# Designing an antibody Fv against a MafI family immunity protein

The target is a MafI family immunity protein from Proteus mirabilis.

Target sequence: MMNEFYNFGLTFSGRLTEEQIKFALSYLEFNEWGIALDTFCTYLCDEDVNINLHEYDTLLRFNQEMGMPLSRNVILYLRNLVSQ

Starting Fv, numbered sequentially along each chain: VH: QVQLVESGGGVVRPGRSLRLSCAASGFTFSNFLMNWVRQAPGKGLEWVAYISSDGDTKYYRDSVKGRFTISRDDSKNTLYLQMNSLRTEDTAVYYCARLVVFDPRLWYTDDDEDVWGLGTTVTVSS VL: DIVMTQSPLSLSVTPGEPASISCRSSQSFLENILIDDVDWYLQKPGHSPQLLIYLARIRDSGVPDRFSGSGSGTEYTLKISRVEAEDVGVYYCMQTSEYPYTFGQGTKLEIK

Every binding outcome here is computed from a predicted structure, so neither structures nor outcomes are measurements.

## 1. Heavy Thr109→Ile + Asp110→Thr + Asp111→Ala + Asp112→Phe

In CDR-H3, heavy Thr109 and Asp111 make backbone hydrogen bonds to target Asn73, and heavy Asp110 grazes target Ser71. Heavy Asp112 holds target Arg72 through packing, a salt bridge and a hydrogen bond to its backbone.

The variant is predicted to bind far worse than the starting design, and no reliable pose emerges. Losing the acid beside Arg72 may contribute, but the changes cannot be separated.

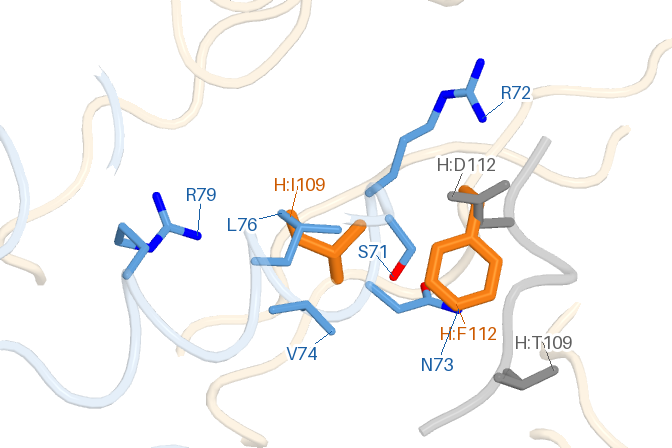
Heavy Asp112→Phe + Thr109→Ile are laid onto the earlier pose near target Arg72 and Asn73, with old side chains gray, new ones orange and target residues blue. Dashes in these pictures mark polar contacts in a single prediction; the text goes by what most predictions agree on, which may be fewer bonds.

## 2. Heavy Trp107→Ile + heavy Glu113→Leu + light Tyr54→Glu

Heavy Trp107 in CDR-H3 lies against target Thr42, Cys45, Asp46 and Tyr77. Heavy Glu113 brushes target Arg72, on which the light framework residue Tyr54 rests.

Predicted binding is far worse, with no dependable pose. The loss of aromatic packing is a plausible cause, though no change is isolated.

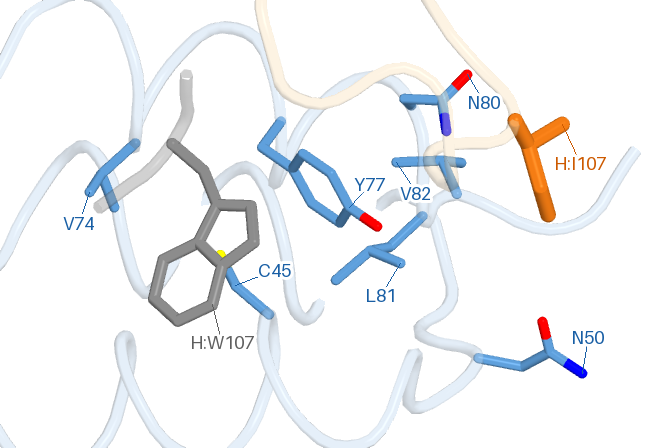
Heavy Trp107→Ile is overlaid on the earlier pose beside target Cys45, Val74 and Tyr77.

## 3. Heavy Trp107→Arg

Here only the ring covering target Thr42, Cys45, Asp46 and Tyr77 is replaced.

This variant is also predicted to bind far worse, and its placement is uncertain. Arginine could in principle pair with Asp46, but a flexible, charged chain probably cannot replace a broad ring on this patch.

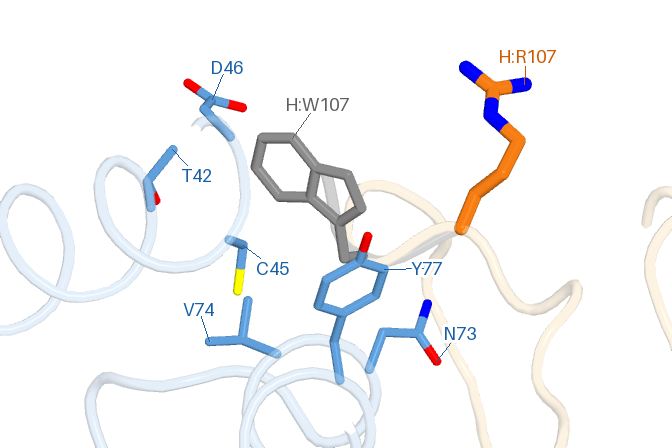
Heavy Trp107→Arg is shown with target Thr42, Cys45, Asp46 and Tyr77.

## 4. Light Ile33→Asn

Light Ile33, in CDR-L1, has only glancing contact with target Arg79.

With asparagine, the Fv is predicted to bind worse. Light Asn33 lies against target Gln84, while heavy Asp112 gains packing with target Ser71 and a backbone hydrogen bond to Arg72. These gains do not explain the decline.

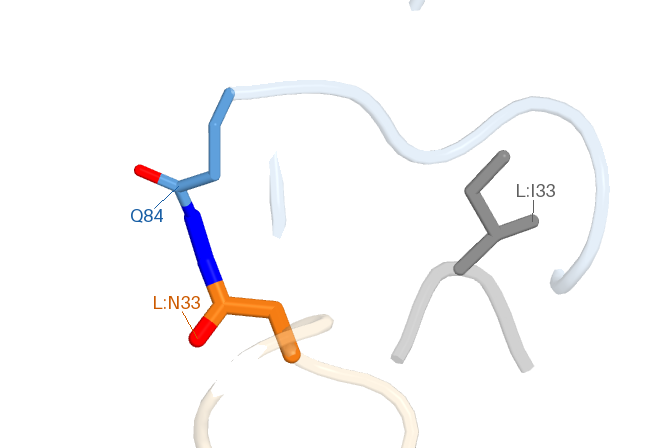
Light Ile33→Asn appears beside target Gln84, with the old binder laid onto the new pose.

## 5. Heavy Glu113→Tyr

Heavy Glu113, in CDR-H3, only just reaches target Arg72.

The variant is predicted to bind far worse and has no trustworthy pose. So slight a contact explains little; the acid may offer longer-range attraction or support the loop's shape.

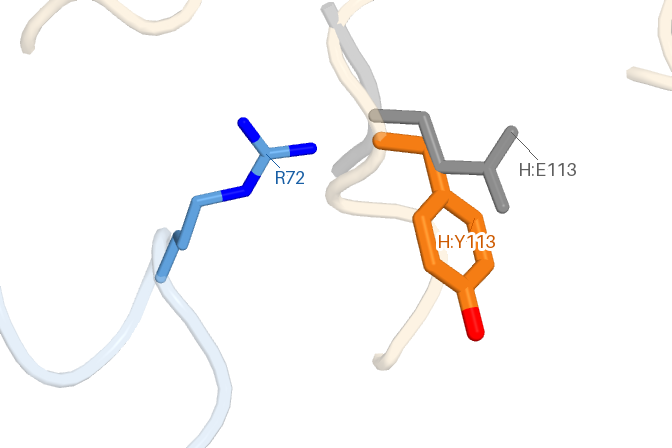
Heavy Glu113→Tyr is shown next to target Arg72.

## 6. Heavy Asp111→Tyr + light Asp36→Pro + light Arg57→Met

Heavy Asp111 makes a backbone hydrogen bond to target Asn73, and light Asp36 skims target Arg79. In CDR-L2, light Arg57 forms a salt bridge with target Asp57.

Binding is predicted to be far worse, and the pose is unresolved. Methionine cannot keep the salt bridge and proline may distort CDR-L1, but any of the changes could be responsible.

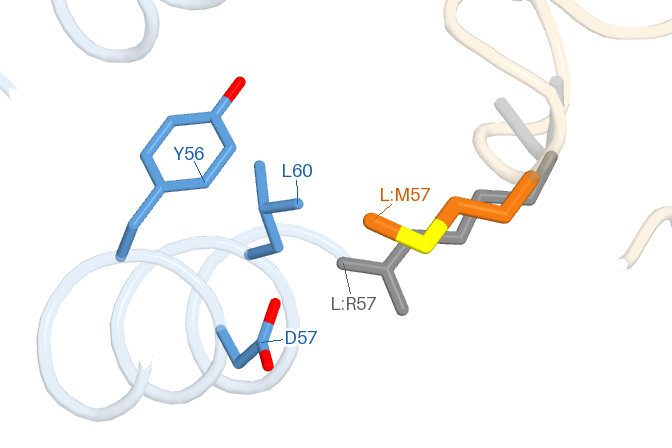
Light Arg57→Met is shown with target Tyr56, Asp57 and Leu60.

## 7. Heavy Trp107→Tyr

Heavy Trp107 covers target Thr42, Cys45, Asp46 and Tyr77 without hydrogen bonding to them.

The tyrosine variant is predicted to bind better and replaces the starting design as the running best. Heavy Tyr107 keeps that packing, adds target Val74 and hydrogen bonds to Asp46. Heavy Tyr108 also bonds to Asp46, and heavy Leu106 settles against target Asn73. A ring with a polar tip seems to suit this partly nonpolar patch with its acidic edge.

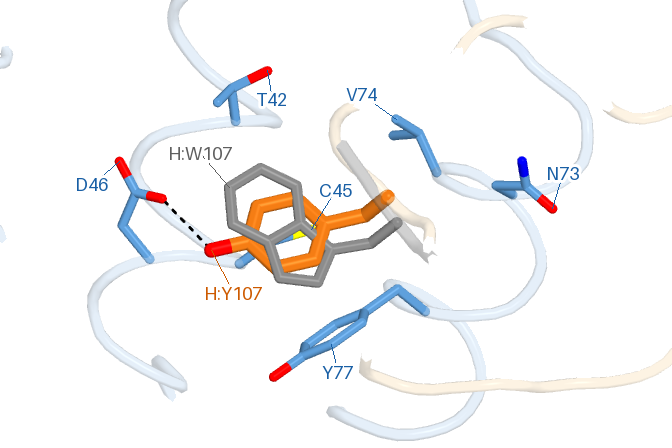
Heavy Trp107→Tyr is shown among target Thr42, Cys45, Asp46, Val74 and Tyr77.

## 8. Heavy Val100→Glu + heavy Val101→Leu + heavy Asp111→Tyr + light Arg57→Ile

In CDR-H3, heavy Val100 rests on target Arg72, heavy Val101 grazes target Leu76, and heavy Asp111 makes its backbone bond to target Asn73. Light Arg57 pairs with target Asp57.

The combination is predicted to bind far worse than the running best, without a reliable pose. Like variant 6, it alters heavy Asp111 and light Arg57, which casts suspicion on both but isolates neither.

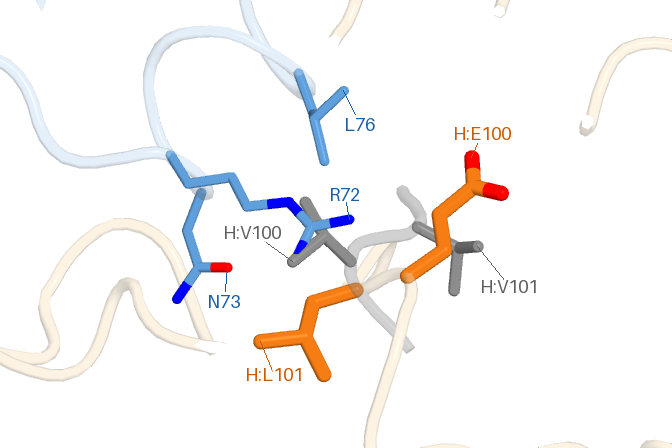
Heavy Val100→Glu + Val101→Leu are shown near target Arg72, Asn73 and Leu76.

## 9. Light Asp60→Thr

Light Asp60, in CDR-L2, forms a salt bridge with target Arg72.

This change alone makes predicted binding far worse and leaves the pose uncertain. Neutral threonine cannot make the ion pair, suggesting that the charge matters even with heavy Asp112 also available to Arg72.

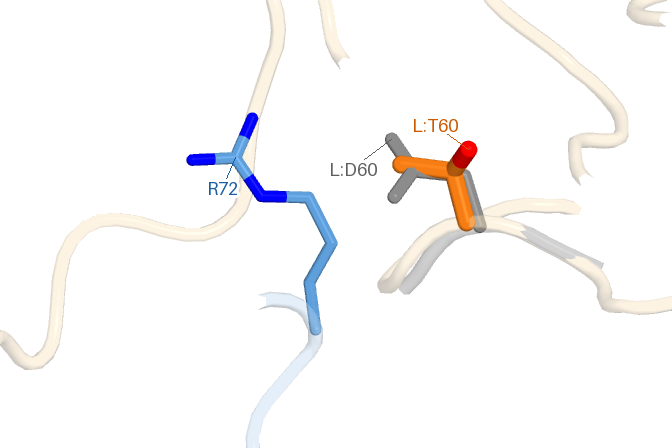
Light Asp60→Thr is shown beside target Arg72.

## 10. Heavy Val101→Trp

Heavy Val101 makes only marginal contact with target Leu76.

The variant is predicted to bind worse. Tryptophan merely brushes target Arg72 and Leu76. Arg72 gains a backbone hydrogen bond with heavy Val100 and a salt bridge with heavy Asp114, but loses its bridges to heavy Asp112 and light Asp60. The added bulk probably disturbs a more favorable arrangement of charges.

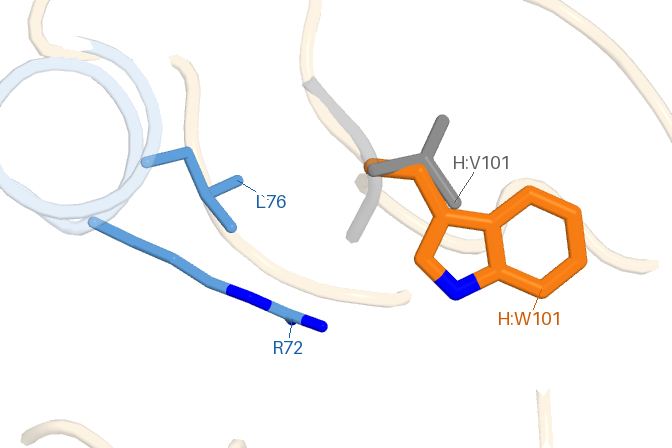
Heavy Val101→Trp is shown with target Arg72 and Leu76.

## 11. Heavy Val100→Asp

Heavy Val100 offers a nonpolar surface to target Arg72.

With aspartate there, the Fv is predicted to bind far worse, and no convincing pose is found. Together with the glutamate in variant 8, this suggests that the position needs hydrophobic packing, despite the positive charge nearby.

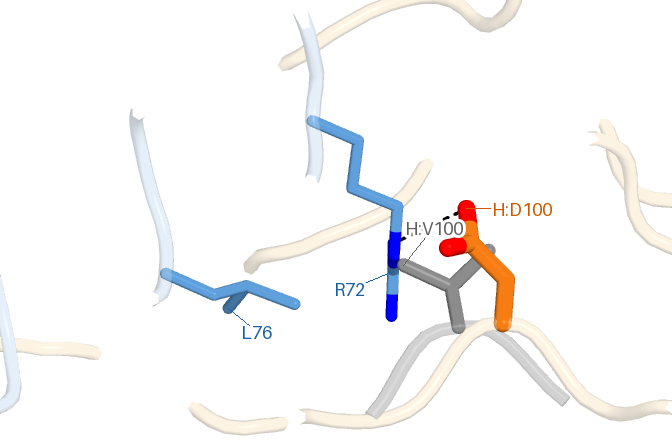
Heavy Val100→Asp is shown near target Arg72 and Leu76.

## 12. Heavy Val101→Gln + heavy Tyr107→Trp + light Tyr54→Asp + light Arg57→Trp

Heavy Val101 skims target Leu76, and heavy Tyr107 covers its patch while bonding to target Asp46. Light Tyr54 leans on target Arg72, and light Arg57 pairs with target Asp57.

Predicted binding is worse, and the pose shifts. Target Arg72 gains a backbone hydrogen bond with heavy Gln101 and a salt bridge with light Asp54. Light Trp57 trades the ion pair for packing against target Gln64 and Met68, and heavy positions 107 and 108 no longer hydrogen bond to Asp46. The losses apparently outweigh the gains.

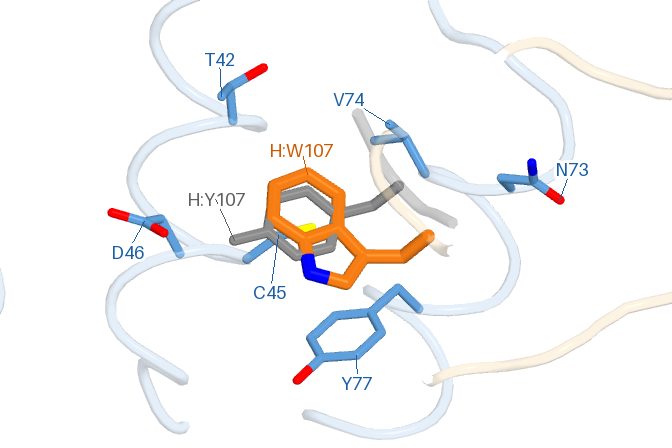
Heavy Tyr107→Trp is shown with target Cys45, Asp46, Val74 and Tyr77.

## 13. Heavy Tyr107→Phe

This change removes the hydroxyl from heavy Tyr107, which hydrogen bonds to target Asp46.

The variant is predicted to bind far worse. The ring still meets target Thr42, Cys45, Val74 and Tyr77 but loses Asp46, while target Asn73 loses packing from heavy Leu106 and its bond to heavy Asp111. Tryptophan also lacks the Asp46 hydrogen bond yet still packs there, so the likely need is a ring that reaches Asp46, ideally bonding to it.

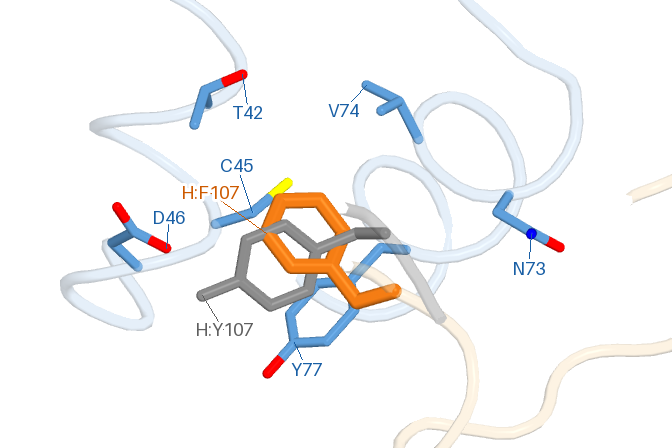
Heavy Tyr107→Phe is shown near target Asp46, Asn73, Val74 and Tyr77.

## 14. Heavy Val100→Leu + heavy Thr109→Ser + light Ile35→Ser

Heavy Val100 sits against target Arg72, and heavy Thr109 makes a backbone hydrogen bond to target Asn73. Light Ile35 has no persistent target contact in the running best.

This variant is predicted to bind better, and all its changes carry forward. Both heavy positions keep their contacts, and light Ser35 remains unengaged. Nearby, light Leu34 now meets target Tyr56 and Arg79, and light Asp36 also lies against Arg79, although heavy Leu106 loses its packing with Asn73. A fuller fit from heavy Leu100 or a resettled CDR-L1 could explain the gain.

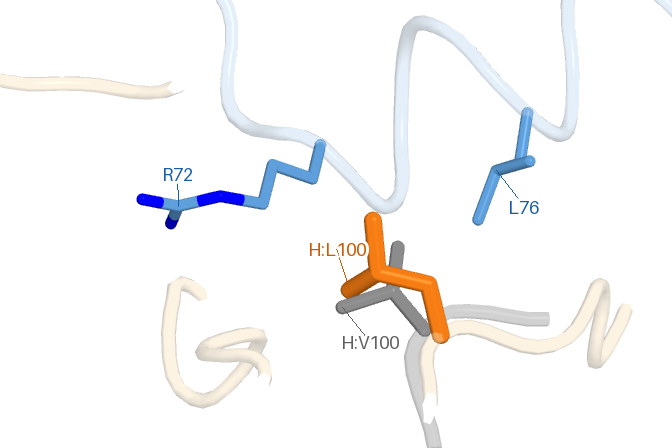
Heavy Val100→Leu is shown beside target Arg72 and Leu76.

## 15. Heavy Phe32→Tyr + heavy Tyr108→Arg + heavy Asp110→Arg + light Leu34→Ala

Heavy Phe32, in CDR-H1, makes no consistent target contact. Heavy Tyr108 rests on target Thr42 and hydrogen bonds to Asp46, heavy Asp110 grazes target Ser71, and light Leu34 lies against target Tyr56 and Arg79.

Predicted to bind better, this variant becomes the running best. Heavy Arg108 forms a salt bridge with Asp46, and heavy Arg110 packs against Ser71 and bonds to the backbone of target Pro69. Heavy Tyr32 stays unengaged, while light Ala34 only brushes target Leu53 and Arg79.

Elsewhere, heavy Leu106 regains its packing with target Asn73, light Asn32 meets target Arg79, and light Ile58 loses target Ile75. The arginines plausibly help, but neither is tested alone.

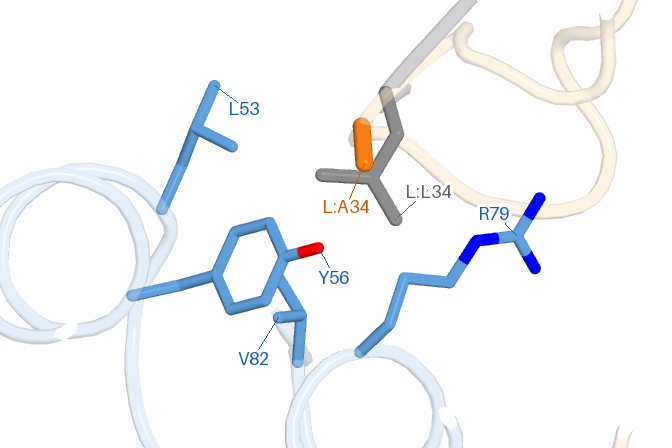
Light Leu34→Ala is shown with target Leu53, Tyr56, Arg79 and Val82.

## The resulting design and what the predictions favor

Variant 15 is the overall best and is predicted to bind far better than the start, with a confidently modelled interface. It combines the changes from variants 7, 14 and 15.

Final sequence: VH: QVQLVESGGGVVRPGRSLRLSCAASGFTFSNYLMNWVRQAPGKGLEWVAYISSDGDTKYYRDSVKGRFTISRDDSKNTLYLQMNSLRTEDTAVYYCARLLVFDPRLYRSRDDEDVWGLGTTVTVSS VL: DIVMTQSPLSLSVTPGEPASISCRSSQSFLENIASDDVDWYLQKPGHSPQLLIYLARIRDSGVPDRFSGSGSGTEYTLKISRVEAEDVGVYYCMQTSEYPYTFGQGTKLEIK

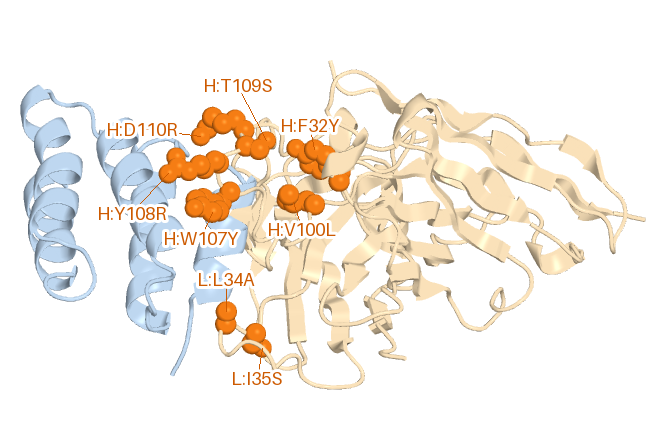
The whole final complex shows the target in pale blue and the binder in pale orange, with side chains that differ from the start as orange spheres.

The predictions favor both charge and packing around target Arg72: acids at heavy 112 and light 60, an aliphatic side chain at heavy 100, and the retained ring at light 54. At heavy 107 they favor tyrosine, which covers target Cys45, Val74 and Tyr77 while bonding to Asp46. Arginines at heavy 108 and 110 fit alongside it, though their support comes from a combined variant.

The best design also keeps heavy Phe102 against target Leu76, Tyr77 and Asn80, and CDR-H3 backbone bonds to target Asn73. Light Asp36 and Asp37 pair with target Arg79, and light Arg57 with target Asp57.

The predictions disfavor an acid at heavy 100, tryptophan at heavy 101, arginine or phenylalanine at heavy 107, and loss of the acid at light 60. They also argue for caution at lightly contacting positions, since tyrosine at heavy 113 and asparagine at light 33 both weaken predicted binding.